Mutating a minibinder against a VapC family toxin

A phenylalanine sat on one of the target's helices, with a methionine beside it and a proline in the loop just beyond. Around this hydrophobic patch lay charged side chains, among them several lysines, a glutamate and an arginine. The protein was a VapC family toxin from a type II toxin-antitoxin system of a Marinimicrobia bacterium.

The target sequence was: MIVVDTNVIAYLMINGEFTDRAKKVFMKDPEWVAPVLWKYEFLNILATLVNTGRADLNDVIKHYEKTIKILSRIEKEPNYDNVLSLTKHHKISAYDAQFVSLAMEINIPLITQDNQLLENFPDLAKSMHQFIS

The starting design, a helical minibinder of 94 residues, was: SEESAYDWFMGLDEEDLTEEDLEEVRKIAEEVKSKIKGKTADEKKQILLKIGREIKTPLGKGVIAAALLIDLEELTEKSVEKTLRKAMAFAKKQ

Predicted structure:
Amino acid sequence: MIVVDTNVIAYLMINGEFTDRAKKVFMKDPEWVAPVLWKYEFLNILATLVNTGRADLNDVIKHYEKTIKILSRIEKEPNYDNVLSLTKHHKISAYDAQFVSLAMEINIPLITQDNQLLENFPDLAKSMHQFIS
Amino acid sequence: SEESAYDWFMGLDEEDLTEEDLEEVRKIAEEVKSKIKGKTADEKKQILLKIGREIKTPLGKGVIAAALLIDLEELTEKSVEKTLRKAMAFAKKQ
Repeated sequence: MIVVDTNVIAYLMINGEFTDRAKKVFMKDPEWVAPVLWKYEFLNILATLVNTGRADLNDVIKHYEKTIKILSRIEKEPNYDNVLSLTKHHKISAYDAQFVSLAMEINIPLITQDNQLLENFPDLAKSMHQFIS
Repeated sequence: SEESAYDWFMGLDEEDLTEEDLEEVRKIAEEVKSKIKGKTADEKKQILLKIGREIKTPLGKGVIAAALLIDLEELTEKSVEKTLRKAMAFAKKQ
């Protein structure tokens, strides 16, 4: 069981440069966990693809619906007192702190490509490459 | 295509599967079929996760993981073996 950030989910579900690595992460551990925030951040990623002309609106609507069906029930919520404590003691956003807090509470790795999180939480956070190596 | 992870998965080609691969698919399919009848998508997810934890081979674990990339409402007793052949093709490419 691993916590994944929204970009790892996006790498898996939106074909691109890091999709093959995200597939290897999923094949190593398919028991993904994320705060409900992930689907709002994912929706924003899809909206950006539409607004920059990189994807068709109708295709993105269908893709969002399928992604939610595939990845339903991965959602677990952190203790928000812990989230706010993390933002106070670390220079990270409350959004990032949700993923970090959840991984700490369950005592499982956080898989992320965010260099700030990897540097600030070296015993908790792993890159996709570090996890599959 | 980029439009659908599901359509991309379902479009995978099974041409390179060996008889060993197909035999492993059949064994996993029998266990999955015996457990999914009358189950919800959420229950099927938990069944697949449990089966994957019990499989000893990395490739067999990979087959189960790949199967979790589908719409589990469409996973039925009749579709399990076909779906797991595609899951094997996917897993071998990783």

Every structure here was predicted, and every statement about binding was inferred from those models rather than measured. Each step mutated the binder, beginning from the running best.

The first step, D42N/L69R, was predicted to weaken binding greatly. In the starting design, D42 on the binder's third helix formed a salt bridge with target R73, and L69 on its fourth helix rested against the phenylalanine, target F26. The variant could not be placed reliably on the target. Removing a paired charge and bringing a new charge onto a hydrophobic surface were both plausible costs, and their shares could not be separated.

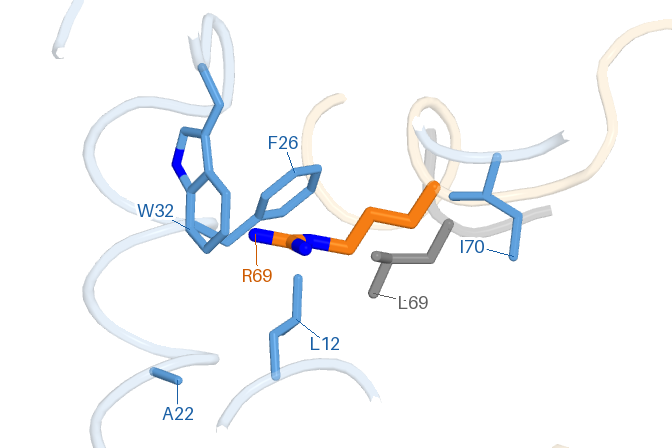
L69R laid onto the earlier pose near target L12, F26, W32 and I70, with the old side chain gray, the new one orange and target residues blue. These views use one predicted model apiece and draw its polar contacts as dashes; the discussion ignores those that don't recur across predictions.

With A65W, computed binding went down sharply. The alanine, on the binder's fourth helix, had nestled among target F26, M27 and P30. Tryptophan left the arrangement of the complex uncertain, probably because its large ring needed far more room than a methyl group.

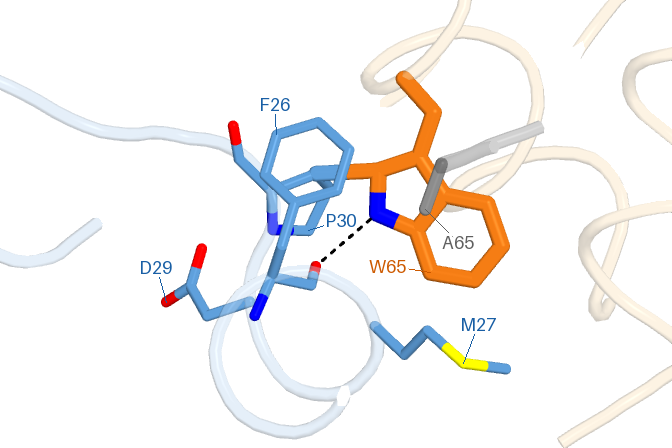
A65W beside target F26, M27 and P30.

The pair D42R/Q94N was disfavored by the calculation. Binder D42 had paired with target R73, while Q94, at the binder's C terminus, had lain against target K23 and M27. No dependable model of the new contacts emerged. Arginine facing arginine suggested repulsion, although the shorter reach of asparagine may also have mattered.

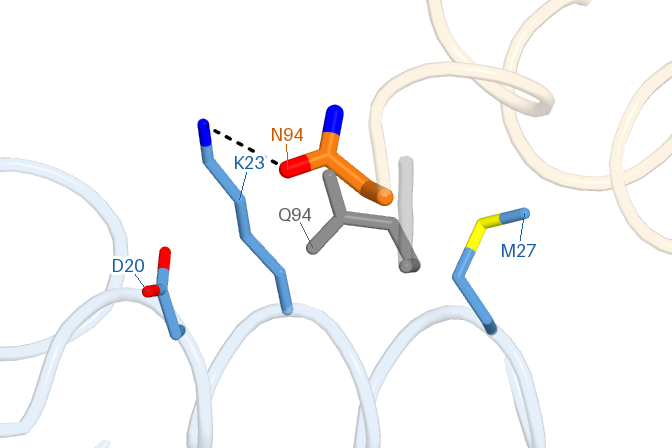
Q94N with target D20, K23 and M27.

Predicted affinity decreased with D71F. This aspartate, in the loop after the binder's fourth helix, had made a salt bridge with target K69. The variant's placement was doubtful, but phenylalanine had no charge to offer the lysine, which was a likely reason for the loss.

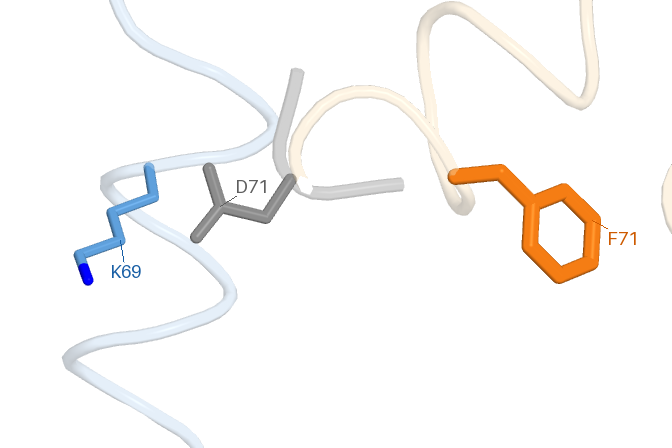
D71F laid onto the earlier pose, next to target K69.

Next came G62V, which was predicted to impair binding severely. The glycine, on the fourth helix, had only grazed target M27, and with valine no convincing complex was found. That light contact may have marked a close backbone approach with little space for a side chain.

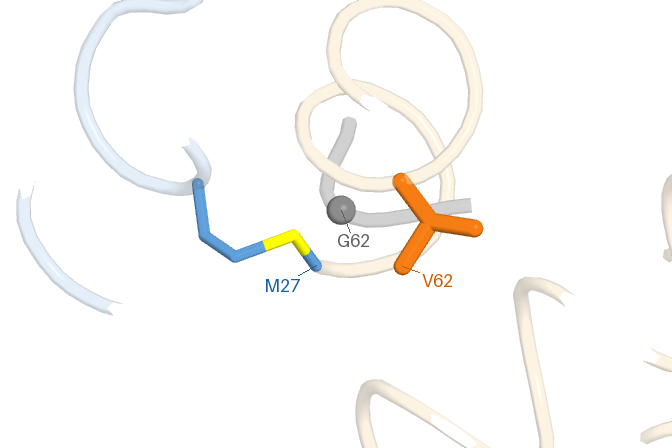
G62V overlaid on the earlier pose, with target M27.

The calculation strongly disfavored D7S/A65K. D7, on the binder's first helix, had formed a salt bridge with target K66, and binder A65 had faced the hydrophobic patch. The new interface was unresolved. Serine gave up a charge pair, while lysine brought length and charge to a snug nonpolar spot, so either could have been responsible.

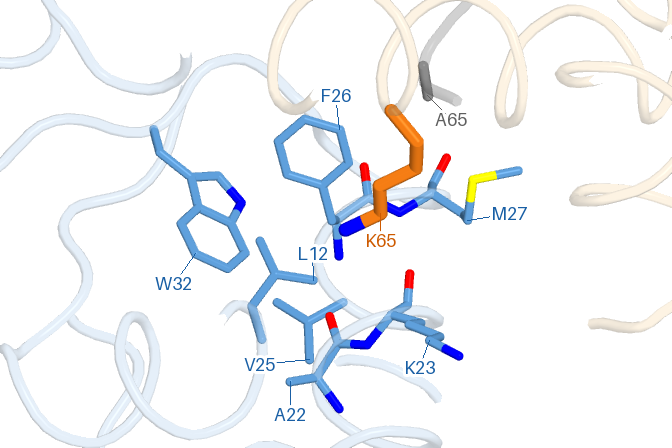
A65K overlaid on the earlier pose, among target residues including K23, F26, M27 and W32.

A65Q, made alone, decreased predicted affinity by a wide margin. Where alanine had fitted against target F26, M27 and P30, glutamine gave no trustworthy arrangement. Its extra length and the cost of burying an amide were both possible causes.

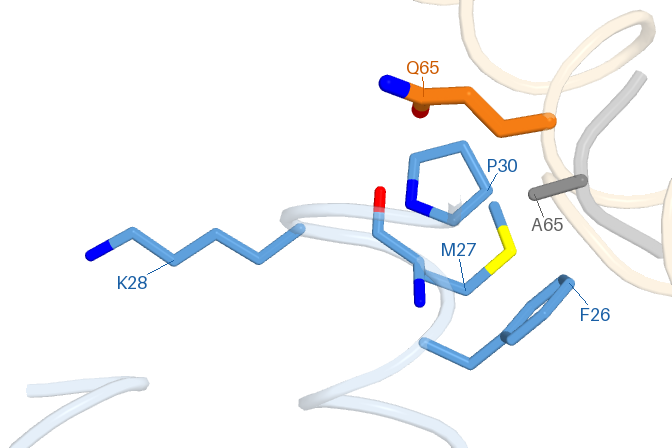
A65Q near target F26, M27, K28 and P30.

A65M was also predicted to weaken binding greatly, and the alanine's contacts again gave way to an uncertain complex. Methionine, being flexible and hydrophobic, was a reasonable chemical match for the patch. Its poor showing pointed to size as the problem shared by these replacements.

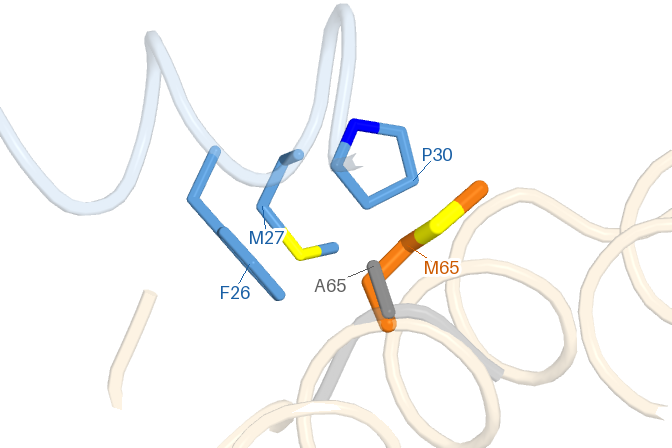
A65M with target F26, M27 and P30.

With G62R/A66V, computed binding fell steeply. Both positions lay on the binder's fourth helix and faced target M27, the glycine brushing it and the alanine sitting against it. The variant had no well-defined position on the target. Crowding around the methionine seemed likely, though neither mutation could be blamed individually.

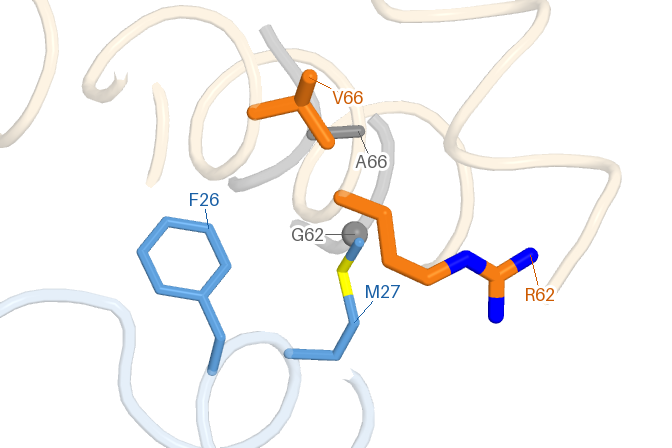
G62R and A66V beside target F26 and M27.

L68N was predicted to strengthen binding greatly, and it replaced the starting design as the running best. The leucine, on the fourth helix, had leaned on target F26 and P30. Asparagine instead made a hydrogen bond to the backbone of target P30, whose carbonyl oxygen could accept one from the side-chain amide.

The binder also shifted. Its A5 met target L12, its W8 reached target M27, and its K45 formed a hydrogen bond to the backbone of target R73. In exchange, binder L49, A65 and F90 eased away from target E31, M27 and K23, respectively. The gain probably reflected both a polar partner for the backbone at the edge of the patch and this wider reseating.

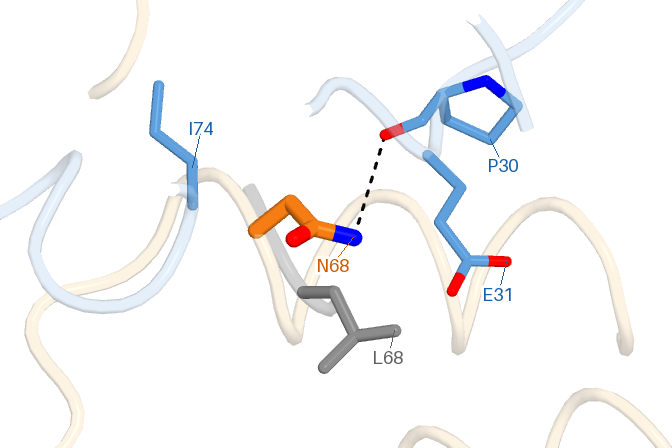
L68N near target P30, E31 and I74, with the old binder laid onto the new pose.

On the design carrying L68N, T76D left predicted affinity about the same. Neither threonine nor aspartate at this binder loop position made a lasting contact with the target, and the running best stayed as it was.

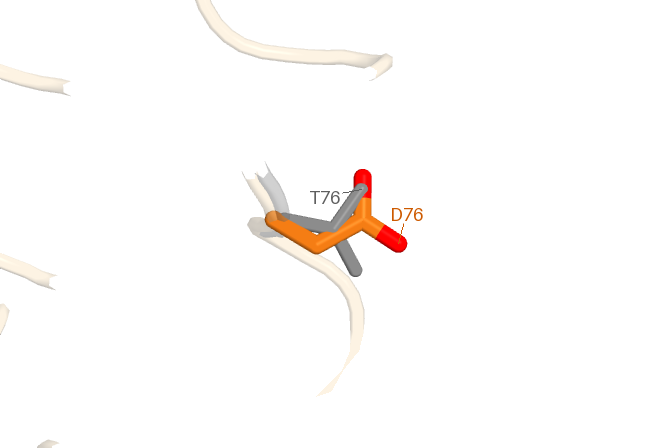
T76D, with no target residue close enough to draw.

K50E/T83F made no appreciable difference to computed binding and was not kept. These positions, on the binder's third and fifth helices, had no consistent target partner before or after. That was presumably why even a charge reversal and a new aromatic ring were tolerated.

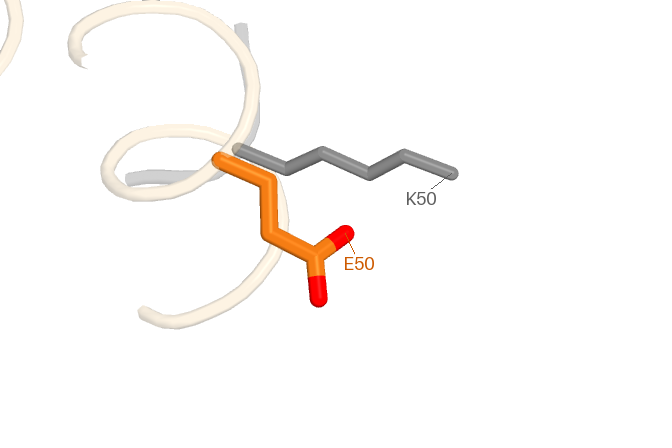
K50E, with no target residue within drawing distance.

D42E/L49K was predicted to impair binding. Glutamate preserved the aspartate's contact and salt bridge with target R73. Further along the third helix, L49 had only skimmed target E31, and lysine formed a salt bridge with it. The contacts therefore did not explain the decline, and the step showed that an added charge pair was no guarantee of a better prediction.

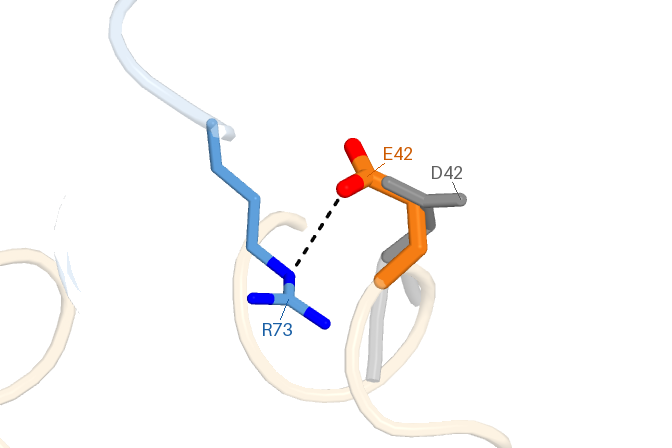
D42E next to target R73.

Computed binding held roughly level with E74D. Shortening this acidic side chain in the binder's loop kept its charge, and neither version engaged the target steadily. The mutation was not carried forward.

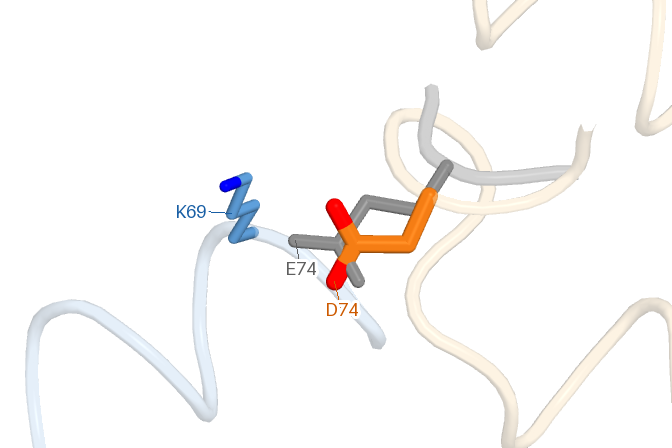
E74D with target K69 nearby.

A41F/A65V was heavily disfavored by the calculation. A41, on the binder's third helix, had been at the fringe of target R73, while binder A65 sat against target F26 and P30. No reliable complex was obtained. The phenylalanine may have contributed, but the result agreed with every earlier enlargement of position 65.

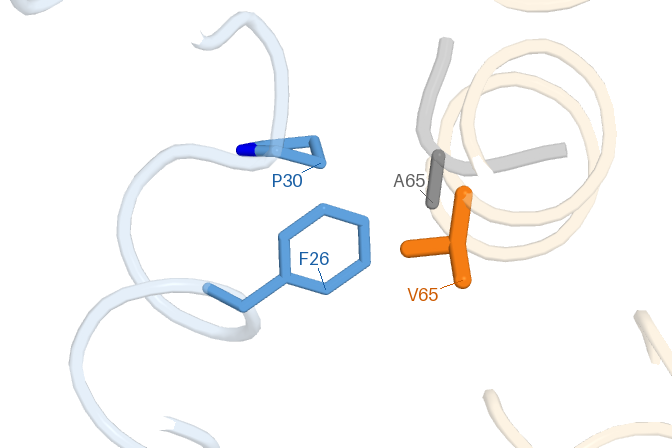
A65V beside target F26 and P30.

K45L left predicted affinity essentially unchanged. The lysine, on the third helix, had lain against target R73 and hydrogen-bonded to its backbone, and leucine kept only the packing. Around it, the backbones of binder A67 and I70 gained hydrogen bonds to that arginine and binder L72 moved against it, while binder D42 lost its contact and salt bridge. Gains and losses apparently cancelled, and the running best retained its lysine.

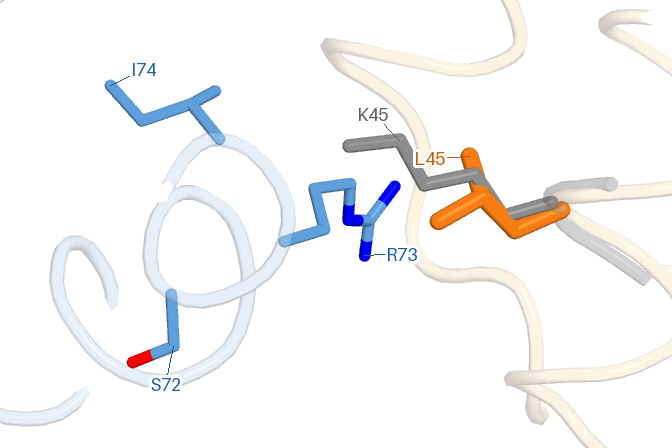
K45L with target S72, R73 and I74.

Made on its own, D42R decreased predicted affinity. The aspartate's salt bridge with target R73 gave way to a glancing contact between arginines. With no companion mutation to cloud the result, the likely cause was the exchange of an attractive charge for a repulsive one.

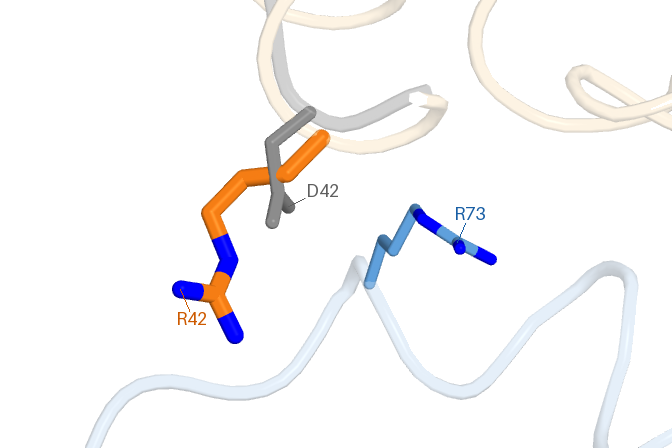
D42R next to target R73.

Computed binding dropped a long way with A65P. The alanine's fit against target F26 and P30 was replaced by a complex too uncertain to interpret. Proline, although compact, was still bulkier than alanine, and its lack of a backbone amide hydrogen may also have disturbed the fourth helix.

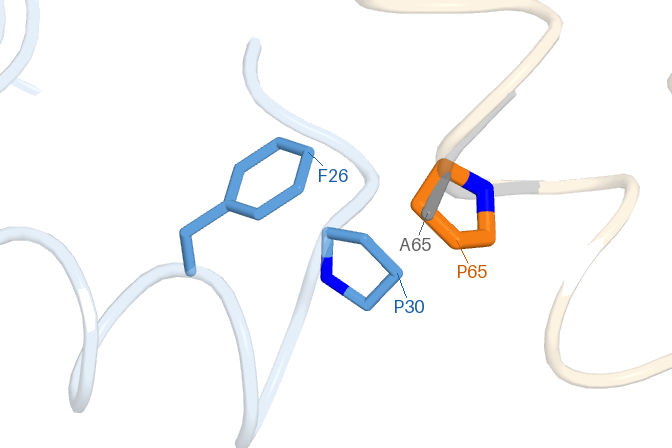
A65P near target F26 and P30.

K45Y/T76D was predicted to improve binding greatly, and both mutations joined L68N in the running best. Tyrosine lay against target R73 without the lysine's backbone hydrogen bond, and binder position 76 still had no steady partner. Binder L72 gained contact with the arginine, binder D42 kept its salt bridge there but lost its close packing, and binder Q94 came away from target M27.

Because T76D alone had changed little, the tyrosine probably accounted for the gain. Its broad aromatic ring was a chemically suitable neighbor for arginine's flat, positively charged end. Leucine had also touched target R73 and drawn in binder L72, without benefit, so the difference may have lain in the ring, in the survival of the D42 salt bridge, or in both.

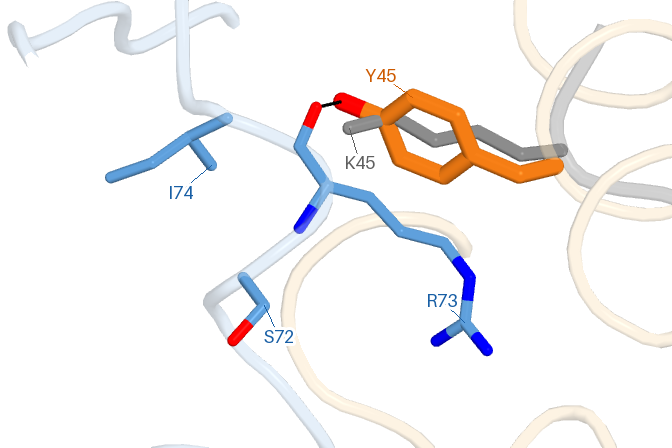
K45Y with target S72, R73 and I74.

The best design overall carried K45Y/L68N/T76D. Its interface was modelled with confidence, and its predicted binding was far stronger than that of the start.

Its sequence was: SEESAYDWFMGLDEEDLTEEDLEEVRKIAEEVKSKIKGKTADEKYQILLKIGREIKTPLGKGVIAAANLIDLEELDEKSVEKTLRKAMAFAKKQ

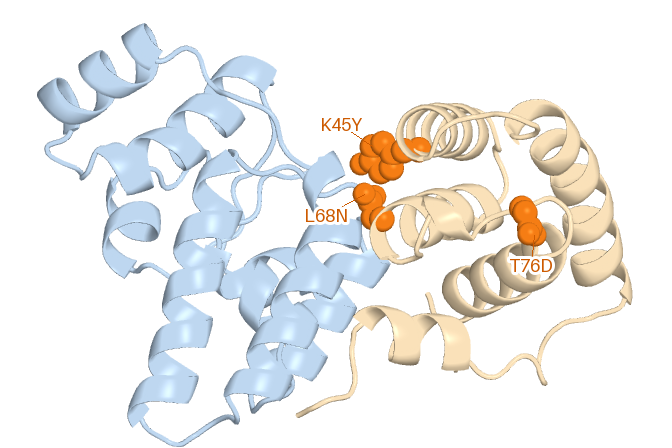
The whole final complex, with the target pale blue, the binder pale orange and the side chains that differ from the start as orange spheres.

Taken together, the predictions favored a close hydrophobic fit over target F26, M27 and P30, supplied by binder W8, I64, A65, L69 and F90. They favored small residues where the fourth helix approached this patch. Alanine at binder position 65 outperformed every replacement tried, and glycine at 62 outperformed valine; the evidence for keeping A66 and L69 came only from paired mutations. At the edge of the patch, asparagine at binder position 68, hydrogen-bonded to the backbone of target P30, was much preferred to leucine.

Around that center, the calculation favored attending to target R73 with a tyrosine at binder position 45 and an aspartate at 42. The best design also matched target K66 with binder D7, target K69 with binder D71 and E73, and target E31 with binder R53. Mutations at binder positions 50, 74, 76 and 83, which lacked steady contacts, made little computed difference. What the predictions argued against was reversing the charge facing target R73, trading the aspartate facing target K69 for a hydrophobic ring, and above all adding bulk at binder positions 62 and 65.